# Reading a Nanobody Interface, One Mutation at a Time

One phenylalanine gives this site its character. It sits on a helix among charged and polar neighbors, a greasy aromatic patch that a binder can cover. Beside it runs a strand that offers both side chains and backbone, and beyond that lies a loop with a prominent lysine.

The target is [Ribosomal protein bS18]-alanine N-acetyltransferase from Parcubacteria group, an enzyme of a family that acetylates the N-terminal alanine of a ribosomal protein. The binder is a nanobody. Every verdict on binding here comes from a computed score of the interface, and the structures are modelled too; nothing has been measured.

Target sequence: MKSKLIIRKFSASDMERIVEIEKASFPQGAYSKTRLKNLSKKHPNDFLIAQLADEIVGYVIAYHKAGKIDFDSLAVDKKYRKLGIGKKLVEFVLNRFRKKGLKKASLEVRSSNKKAIAFFQNLGFKTTKVIKHYYRDGEDAYLMEKI

Starting binder sequence: QVQLQESGGGLVQAGGSLTLSCAVSGLTEDVWGNGWFRQAPGKEREFVAAIDLIYGSTYYTDSVKGRFTISRDNAKNTVFLQMNSLKPEDTAVYYCAASDTYIVDEPDDPEDYNYWGQGTQVTVSS

Predicted complex (target, then binder):
């Protein structure tokens, strides 16, 4: 059976699967269904779905904010990690905005999330600031940026 | 709300060249890929060429490789198919297509394209 990877915009029928991936990926601080719904309405063109065959396997929410591409959320289903889906989602977003003249990107990540930090470092992001007590539990965030 | 209008078809002798154009209008920011398909009488519509608008990658069916070139002028929102060394077997109605879905691997499936033009006839005489 041919496996086809596509990237497309979020639709309302995706919500239950996205909530599942979000909760599994962020056991602390997962976005609520209401938060995800609000983001999809505020940024309808910037909530993107990775789909392998008929299965949703990941998503990215990234939009223009203050002259930068703000990567608000990115997750890949654990079952499908190490297939490069996260890299493809980030690169798709960067290239799409570059054609619109926007090169700078940024994100916040928990200072303890070594896997995510390494992932974004391999994509050319660098930690430029530590934001103390950024998360509700008191954990610091790293601000990571790409030029 | 994407509209596609082909032009540039016509009659040409074998070995000749034609350039097809496809004007893309409407919500063009929703288009992430373009393709050309063709259909000869009594045959299924078949893939000819595609270009993705994110990375600029191009794809061709084997029978046109080295003879046809797909390109896009983003400022004009126009897709082109340069057809060189035309053969009678290239005779078909040529359709421009657009997708609001990015196909990572193989953009050769007509079911992955959401928007279609009306077609332009290309006839290659011997």
């Amino acid at each position: 059976m041919k496996s086809k990877l596509i990237i497309r915009k979020f639709s309302a029928s995706d919500m239950e699967r996205i909530v599942e991936i979000e909760k599994a990926s962020f056991p602390q601080g997962a976005y609520s269904k209401t938060r995800l719904k609000n983001l999809s309405k505020k940024h309808p063109n910037d909530f993107l779905i990775a789909q392998l065959a008929d299965e949703i396997v990941g998503y990215v929410i990234a939009y223009h904010k203050a002259g930068k591409i703000d990567f608000d959320s990115l997750a890949v289903d654990k079952k499908y990690r190490k297939l490069g889906i996260g890299k493809k989602l980030v690169e798709f977003v960067l290239n799409r905005f570059r054609k619109k003249g926007l090169k700078k990107a940024s994100l916040e990540v928990r200072s303890s999330n070594k896997k995510a930090i390494a992932f974004f470092q391999n994509l050319g992001f660098k930690t430029t600031k530590v934001i103390k007590h950024y998360y509700r539990d008191g954990e610091d965030a790293y601000l990571m940026e790409k030029i | 709300q994407v509209q596609l209008q082909e032009s540039g078809g016509g009659l040409v002798q074998a070995g000749g060249s034609l350039t097809l154009s496809c004007a893309v209008s409407g919500l063009t920011e929703d288009v992430w890929g373009n393709g050309w398909f063709r259909q000869a009488p009594g045959k299924e519509r078949e893939f000819v060429a595609a270009i993705d608008l994110i990375y600029g990658s191009t794809y061709y069916t084997d029978s046109v490789k080295g003879r046809f070139t797909i390109s896009r002028d983003n400022a004009k929102n126009t897709v082109f198919l340069q057809m060189n060394s035309l053969k009678p077997e290239d005779t078909a109605v040529y359709y421009c297509a657009a997708s609001d879905t990015y196909i990572v691997d193989e953009p050769d499936d007509p079911e992955d394209y959401n928007y279609w033009g009306q077609g332009t006839q290309v006839t290659v005489s011997s």

Numbering simply counts along each chain, so it is not a standard antibody scheme. The phenylalanine is the target's Phe92, with Glu91, Asn95 and Arg96 close by on the helix. The strand carries Ile6, Ile7, Arg8 and Lys9, and the loop lysine is Lys4. In the starting binder, Trp32 in CDR1, Ile54 and Tyr55 in CDR2, and Tyr102 in CDR3 all touch Phe92. Farther along CDR3, acidic residues face Lys4.

## Round 1: Tyr102 and Asp105

Incorporating aspartate in place of Tyr102 and glycine in place of Asp105, both in CDR3, is predicted to reduce affinity greatly. The starting design stays the best design so far.

In that design, Tyr102 pairs backbone to backbone with the target's Ile7 and lays its ring against Ile7 and Phe92. Asp105 only grazes Ser3 and Leu5. The model finds no reliable placement for the variant, so its new contacts can't be read. A likely reason is that a small, negatively charged side chain suits the greasy surface of Ile7 and Phe92 poorly.

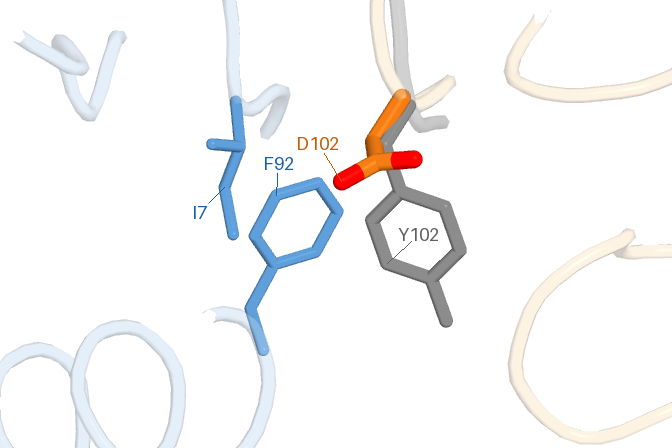
Tyr102 of the binder (gray) and the aspartate that replaces it (orange), near target residues Ile7 and Phe92 (blue), with the variant laid onto the earlier design's pose. Dashes in these pictures mark polar contacts in a single prediction; a bond that most other predictions lack is treated as absent in the text.

## Round 2: Tyr55 and Tyr102

Entry for the variant with leucine in place of Tyr55 and arginine in place of Tyr102. Predicted verdict: a severely impaired binder. The start is still the one to beat.

Tyr55, in CDR2, uses its side chain to hydrogen-bond the backbone of the target's Phe92, and it also rests on Asn95. Tyr102 covers Ile7 and Phe92, as before. Again the modelled complex is too uncertain to show what replaces these contacts. Arginine's positive charge is probably a poor substitute for an aromatic ring over Ile7 and Phe92, though leucine may share the blame.

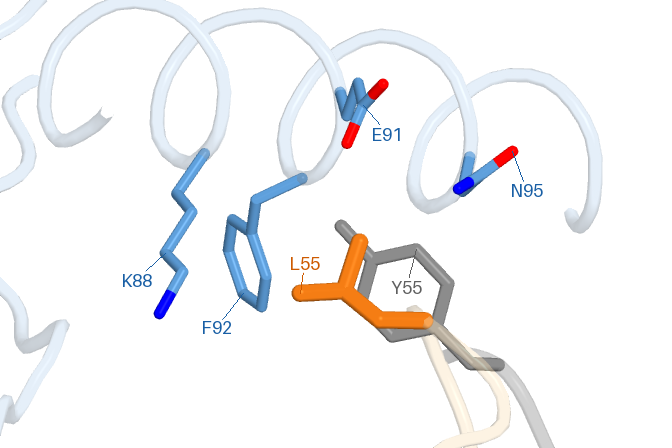
Tyr55 (gray) and its leucine replacement (orange), with target residues Lys88, Glu91, Phe92 and Asn95 (blue).

## Round 3: Ile54, Ile103 and Asp112

Annotation for histidine in place of Ile54, valine in place of Ile103 and glutamate in place of Asp112: strongly affinity-reducing, by prediction. Nothing is carried forward.

Before the change, Ile54 in CDR2 rests on the target's Phe92. In CDR3, Ile103 lies against Lys4, and Asp112 both touches Lys4 and forms a salt bridge with it. The variant has no trustworthy pose. Two of the swaps are conservative, since valine stays greasy and glutamate stays acidic. Histidine is the larger change in character, and its polarity may sit badly against Phe92.

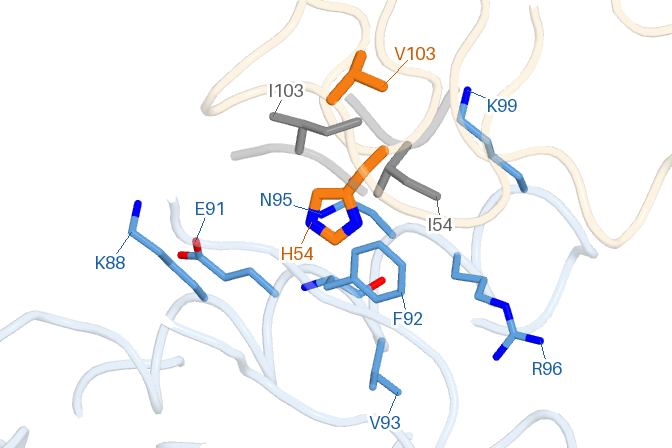
Ile54 and Ile103 (gray) with their histidine and valine replacements (orange), near target residues Lys88, Glu91, Phe92, Val93, Asn95, Arg96 and Lys99 (blue), the variant laid onto the earlier design's pose.

## Round 4: Ile103, Val104 and Asp105

Where arginine replaces Ile103, glycine replaces Val104 and isoleucine replaces Asp105, this binder's predicted affinity slips. The start remains the best design so far.

This time the contacts are readable. Ile103 leaves Lys4, and the new arginine lies on the target's Ile6 instead. Val104 had paired backbone to backbone with Leu5 while covering Leu5 and Lys88; Gly104 merely brushes Leu5. Ile105 does reach Lys4, and the binder's Glu29 gains a salt bridge with Lys100, but Asp109 loses its own with Lys4. Glycine has no side chain to cover Leu5, which probably contributes to the drop.

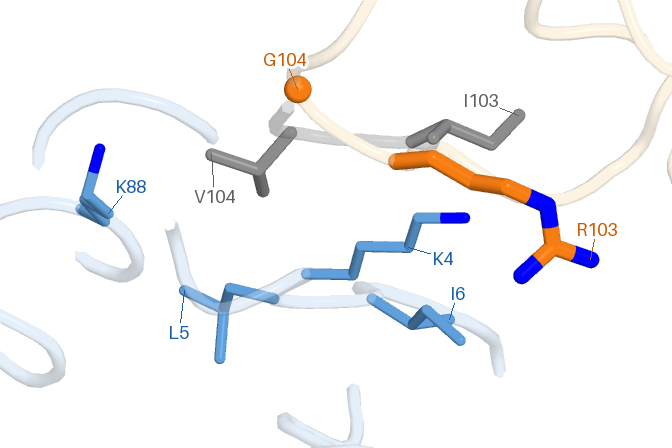
Ile103 and Val104 (gray) with their arginine and glycine replacements (orange), near target residues Lys4, Leu5, Ile6 and Lys88 (blue).

## Round 5: Trp32 and Asp112

In comparison to the best design so far, the binder carrying phenylalanine in place of Trp32 and arginine in place of Asp112 shows a large predicted loss of affinity for the target. It is set aside.

Trp32, in CDR1, is the broadest contact in the interface, spanning the target's Ile7, Arg8, Lys9, Leu48 and Phe92. Asp112 pairs with Lys4. No dependable pose shows how the newcomers sit. One plausible cause is that arginine puts a positive charge where an acid had been facing a lysine; the smaller ring at position 32 may cost something too.

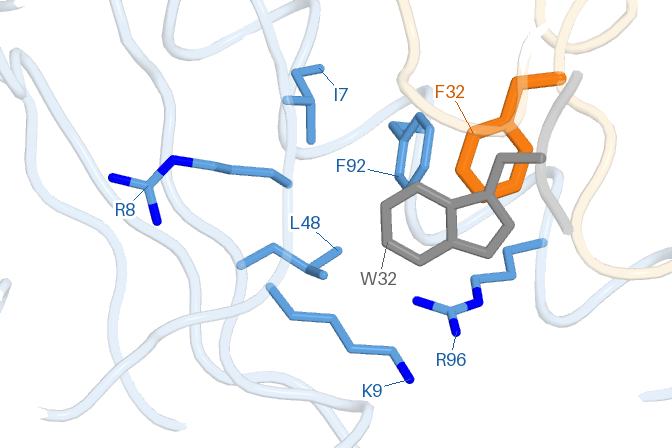
Trp32 (gray) and its phenylalanine replacement (orange), with target residues Ile7, Arg8, Lys9, Leu48, Phe92 and Arg96 (blue).

## Round 6: Leu53, Tyr55 and Asp112

Incorporating isoleucine in place of Leu53, histidine in place of Tyr55 and histidine in place of Asp112 is predicted to reduce affinity greatly. The starting design holds its place.

Leu53 makes only slight contact with the target's Lys99, so less is at stake there. Tyr55 holds the Phe92 backbone and touches Asn95, while Asp112 has its salt bridge with Lys4. The variant's pose is too unsure to compare. Histidine lacks the negative charge that Asp112 offers Lys4, which may be part of the problem, but the three mutations can't be separated here.

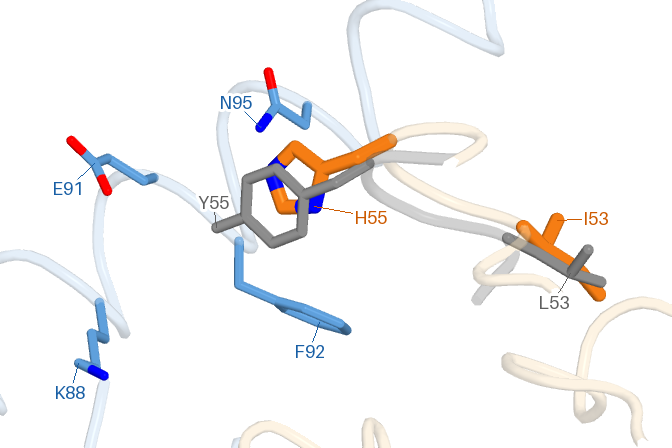
Leu53 and Tyr55 (gray) with their isoleucine and histidine replacements (orange), near target residues Lys88, Glu91, Phe92 and Asn95 (blue).

## Round 7: Ile103 and Asp112

Entry for the variant with valine in place of Ile103 and glutamate in place of Asp112. Predicted verdict: an improved binder. It becomes the best design so far, and both mutations are carried forward.

Val103 still rests on the target's Lys4, and Glu112 keeps the salt bridge there. Around them, Asp108 gains a salt bridge with Lys4 as Asp109 loses one, and Glu106 gains a hydrogen bond to Lys4 through its own backbone. Keeping negative charge beside Lys4 plausibly helps. Notice, too, that these are two of the three mutations from round 3. Without histidine at position 54 they do well, which points to that histidine as the costly one.

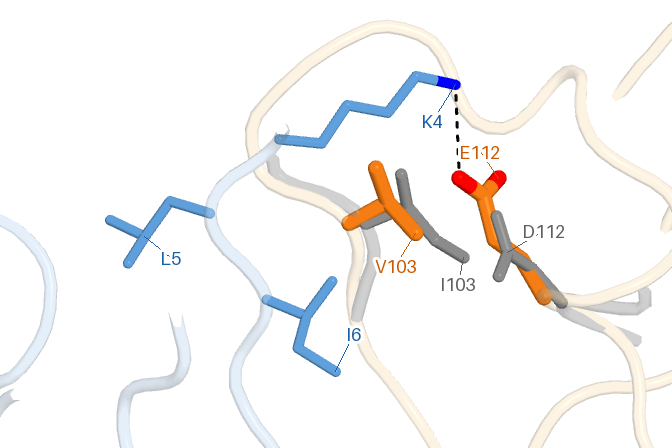
Ile103 and Asp112 (gray) with their valine and glutamate replacements (orange), near target residues Lys4, Leu5 and Ile6 (blue).

## Round 8: Tyr55, Thr101 and Tyr102

Annotation for phenylalanine in place of Tyr55, proline in place of Thr101 and phenylalanine in place of Tyr102: strongly affinity-reducing, by prediction. The round 7 design stays in front.

Both phenylalanines keep an aromatic ring and lose only a hydroxyl. At position 55 that hydroxyl's loss removes the side chain's hydrogen bond to the backbone of Phe92. Thr101 rests on the target's Arg8, and Tyr102 holds Ile7 and Phe92. With no reliable pose, the contacts can't say which change matters most. Proline stiffens the backbone, so it may disturb the loop that carries Tyr102.

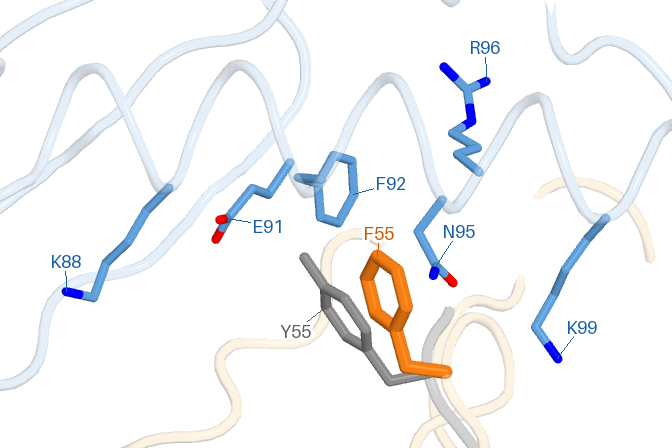
Tyr55 (gray) and its phenylalanine replacement (orange), with target residues Lys88, Glu91, Phe92, Asn95, Arg96 and Lys99 (blue), the variant laid onto the earlier design's pose.

## Round 9: Tyr55, Asp100 and Glu106

Where phenylalanine replaces Tyr55, asparagine replaces Asp100 and proline replaces Glu106, this binder's predicted affinity climbs. All three mutations are carried forward into a new best design so far.

Phe55 gives up the hydrogen bond but now lies against the target's Glu91 and Phe92 as well as Asn95. Position 100 has no steady contact before or after. Pro106 keeps the backbone hydrogen bond to Lys4, which never depended on the glutamate side chain. A greasier ring beside Phe92 may explain part of the gain. The same Phe55 was present in round 8, so it is unlikely to be what sank that variant on its own.

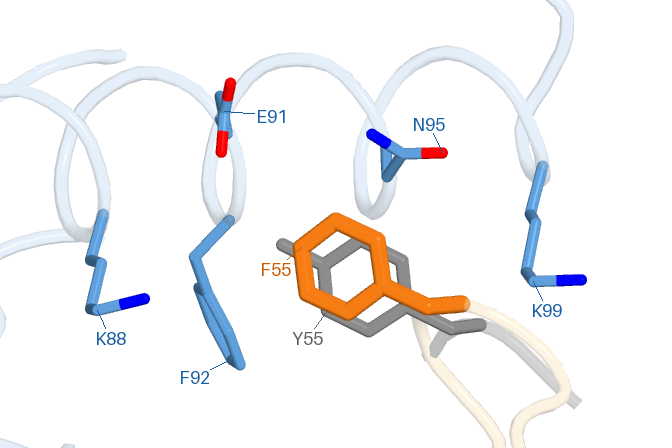
Tyr55 (gray) and its phenylalanine replacement (orange), with target residues Lys88, Glu91, Phe92, Asn95 and Lys99 (blue).

## Round 10: Asp105 and Glu111

In comparison to the best design so far, the binder carrying glycine in place of Asp105 and serine in place of Glu111 shows a predicted gain in affinity for the target. Both mutations are kept, and this is the new best.

The contacts don't explain why. Asp105 had been resting on the target's Lys4, and Gly105 touches nothing steadily. Position 111 has no steady contact in either version. So a contact disappears while the prediction improves, and the two mutations can't be told apart.

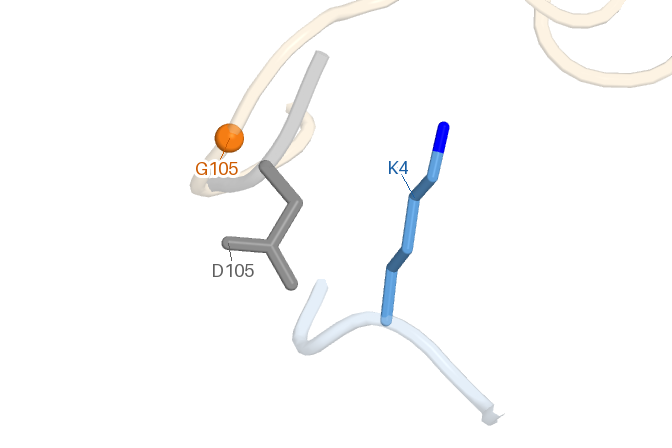
Asp105 (gray) and its glycine replacement (orange), near target residue Lys4 (blue).

## Round 11: Asp30 and Ile54

Incorporating serine in place of Asp30 and leucine in place of Ile54 is predicted to reduce affinity. The round 10 design remains the best design so far.

Asp30, in CDR1, forms a salt bridge with the target's Lys9; Ser30 makes no steady contact. Ile54 covers Phe92, Asn95 and Arg96, whereas Leu54 keeps only Phe92. Phe55 trades Glu91 for Arg96, and Thr101 adds Ile6. Serine carries no charge to pair with Lys9, a likely part of the loss, but leucine comes along with it.

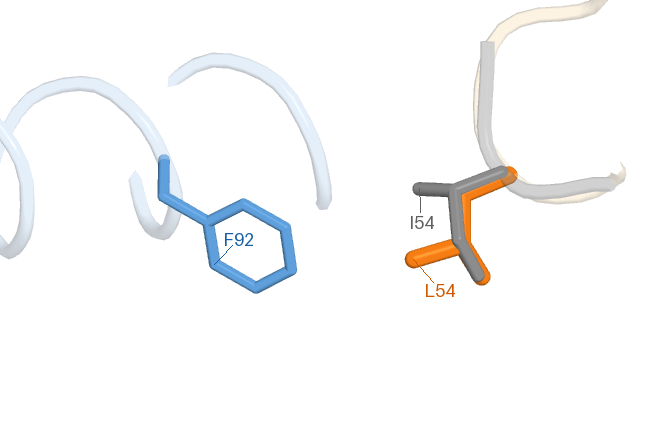
Ile54 (gray) and its leucine replacement (orange), near target residue Phe92 (blue), the old binder laid onto the new pose.

## Round 12: Phe55 and Tyr102

Entry for the variant with tryptophan in place of Phe55 and arginine in place of Tyr102. Predicted verdict: a severely impaired binder. We keep the round 10 design.

Phe55 touches the target's Glu91, Phe92 and Asn95, and Tyr102 still holds Ile7 by backbone and side chain while covering Phe92. The variant's pose is not reliable enough to read. Arginine at 102 fails alongside a different partner here than in round 2, which fits the idea that charge is unwelcome against Ile7 and Phe92. Whether the bulkier tryptophan also hurts stays open.

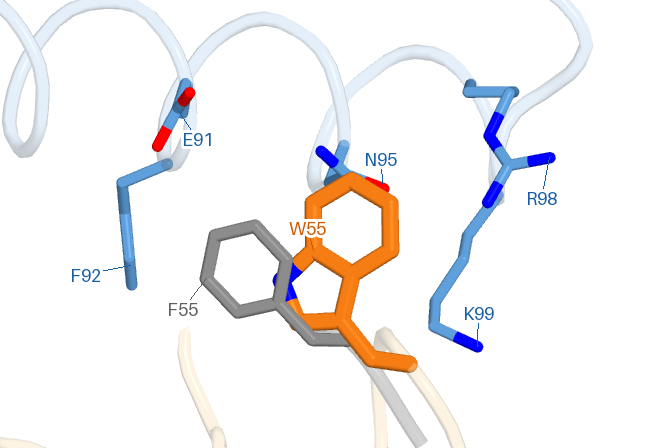
Phe55 (gray) and its tryptophan replacement (orange), with target residues Glu91, Phe92, Asn95, Arg98 and Lys99 (blue), the variant laid onto the earlier design's pose.

## Round 13: Leu53, Pro106 and Asp108

Annotation for isoleucine in place of Leu53, isoleucine in place of Pro106 and asparagine in place of Asp108: roughly affinity-neutral, by prediction. With no clear gain, the best design so far is unchanged.

Ile53 gains a backbone hydrogen bond to the target's Lys99, where Leu53 had only slight contact. Ile106 keeps the backbone hydrogen bond to Lys4. Asn108 exchanges a salt bridge with Lys4 for a hydrogen bond. Asparagine is polar but uncharged, so it can still engage the lysine, and small gains and losses may be balancing out.

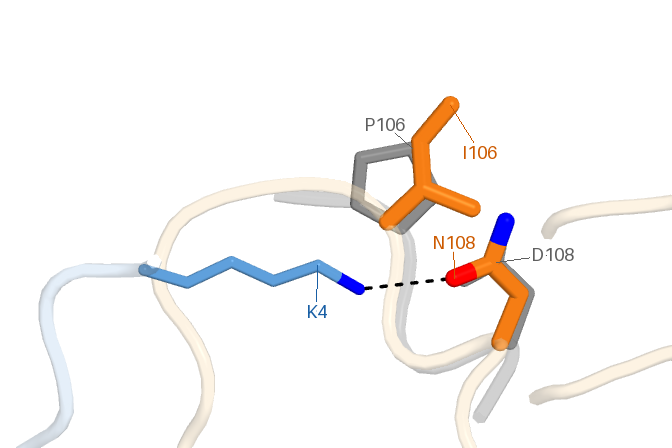
Pro106 and Asp108 (gray) with their isoleucine and asparagine replacements (orange), near target residue Lys4 (blue).

## Round 14: Glu29, Tyr102 and Asp109

Where aspartate replaces Glu29, aspartate replaces Tyr102 and glutamate replaces Asp109, this binder's predicted affinity slips. The round 10 design stays.

Here we can see aspartate at position 102 in a readable pose. Its backbone still pairs with the target's Ile7, and it still touches Phe92, but the side chain's cover over Ile7 is gone. Asp29 has no steady contact, like the glutamate before it, and Glu109 just grazes Lys4. The likeliest cost is the loss of a large aromatic side chain at 102, as round 1 also suggests.

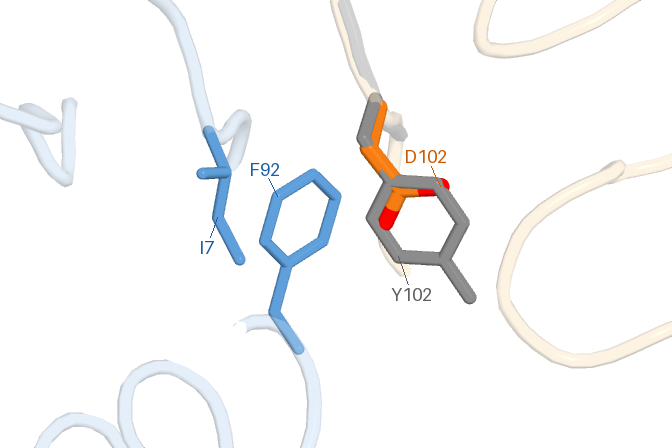
Tyr102 (gray) and its aspartate replacement (orange), near target residues Ile7 and Phe92 (blue).

## Round 15: Ile54 and Asp109

In comparison to the best design so far, the binder carrying leucine in place of Ile54 and glycine in place of Asp109 shows a large predicted loss of affinity for the target. Neither mutation is kept.

Leu54 holds the target's Phe92 and Asn95 but lets go of Arg96. The neighbors shift as well: Trp32 leaves Arg8 and Leu48 and picks up Arg96, while Phe55 comes off Phe92. Position 109 has no steady contact before or after. Leucine is as greasy as isoleucine but shaped differently, which may unsettle this cluster; the contacts alone don't account for so large a drop.

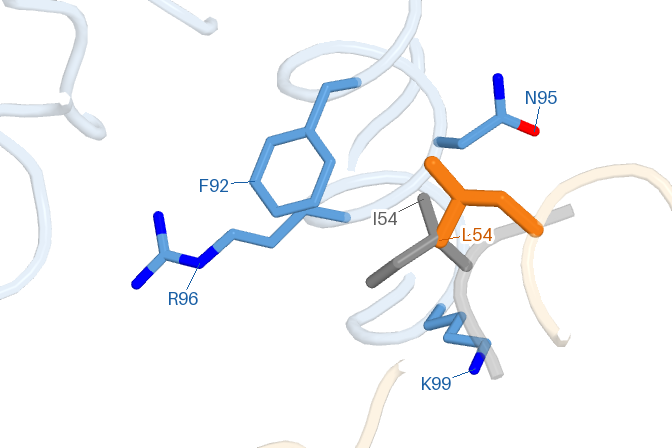
Ile54 (gray) and its leucine replacement (orange), near target residues Phe92, Asn95, Arg96 and Lys99 (blue).

## Round 16: Trp32 and Leu53

Incorporating valine in place of Trp32 and tyrosine in place of Leu53 is predicted to reduce affinity greatly. The best design so far is again unchanged.

Trp32 spans five target residues: Ile7, Arg8, Lys9, Leu48 and Phe92. Val32 manages only a light touch on Phe92. Ile54 loses Asn95, Phe55 loses Phe92, and Thr101 swaps Arg8 for Ile6. Tyr53 does gain a backbone hydrogen bond to Lys99, without rescuing the prediction. Valine is simply much smaller than tryptophan, and probably can't cover the same ground.

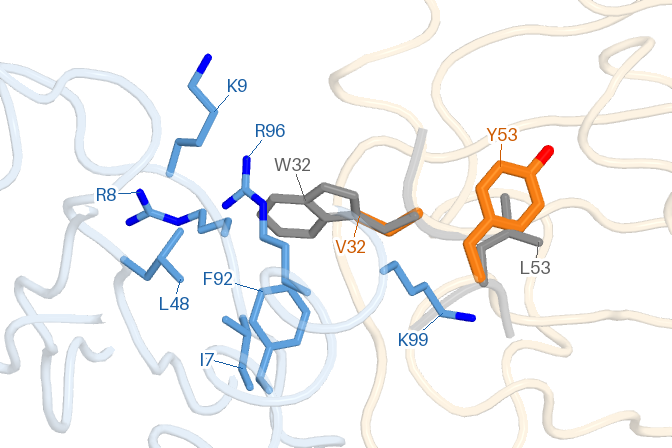
Trp32 and Leu53 (gray) with their valine and tyrosine replacements (orange), near target residues Ile7, Arg8, Lys9, Leu48, Phe92, Arg96 and Lys99 (blue).

## The design we end with

The best design overall is the one from round 10, predicted to bind far better than the start. It carries valine at 103, glutamate at 112, phenylalanine at 55, asparagine at 100, proline at 106, glycine at 105 and serine at 111.

Final binder sequence: QVQLQESGGGLVQAGGSLTLSCAVSGLTEDVWGNGWFRQAPGKEREFVAAIDLIFGSTYYTDSVKGRFTISRDNAKNTVFLQMNSLKPEDTAVYYCAASNTYVVGPPDDPSEYNYWGQGTQVTVSS

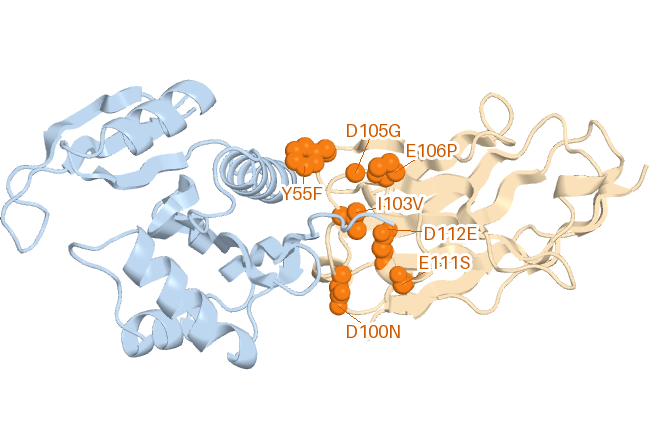
The whole final complex, with the target in pale blue, the binder in pale orange, and the side chains that differ from the start shown as orange spheres.

## What this target wants from a binder

The predictions favor an aromatic and greasy cluster around the target's Phe92. Trp32 looks like its anchor: phenylalanine and valine there appear only in losing rounds, though always with a partner mutation. At 102, tyrosine is the safest choice, since aspartate and arginine each lose twice; phenylalanine loses once, in a crowded variant that leaves its own effect unclear. At 55, phenylalanine is favored, while leucine, histidine and tryptophan remain unproven because none was tried alone. At 54, isoleucine is the one to keep: histidine looks costly, and leucine loses in both of its rounds.

Around Lys4, the predictions favor acidity at 112, where glutamate works and arginine and histidine appear only in losing variants. Position 108 is more forgiving, with asparagine about as good as aspartate in company. Small, greasy valine suits 103, and valine at 104 is worth keeping for its hold on Leu5. Position 106 contributes through its backbone, so its side chain can vary. At the other end, an acid at 30 pairs with Lys9, and serine there gives that up.

What to avoid, then, is charge against Ile7 and Phe92, positive charge facing Lys4, and shrinking the tryptophan. And keep one caution from round 10: a predicted gain can come with fewer contacts, so counting touches is never the whole story.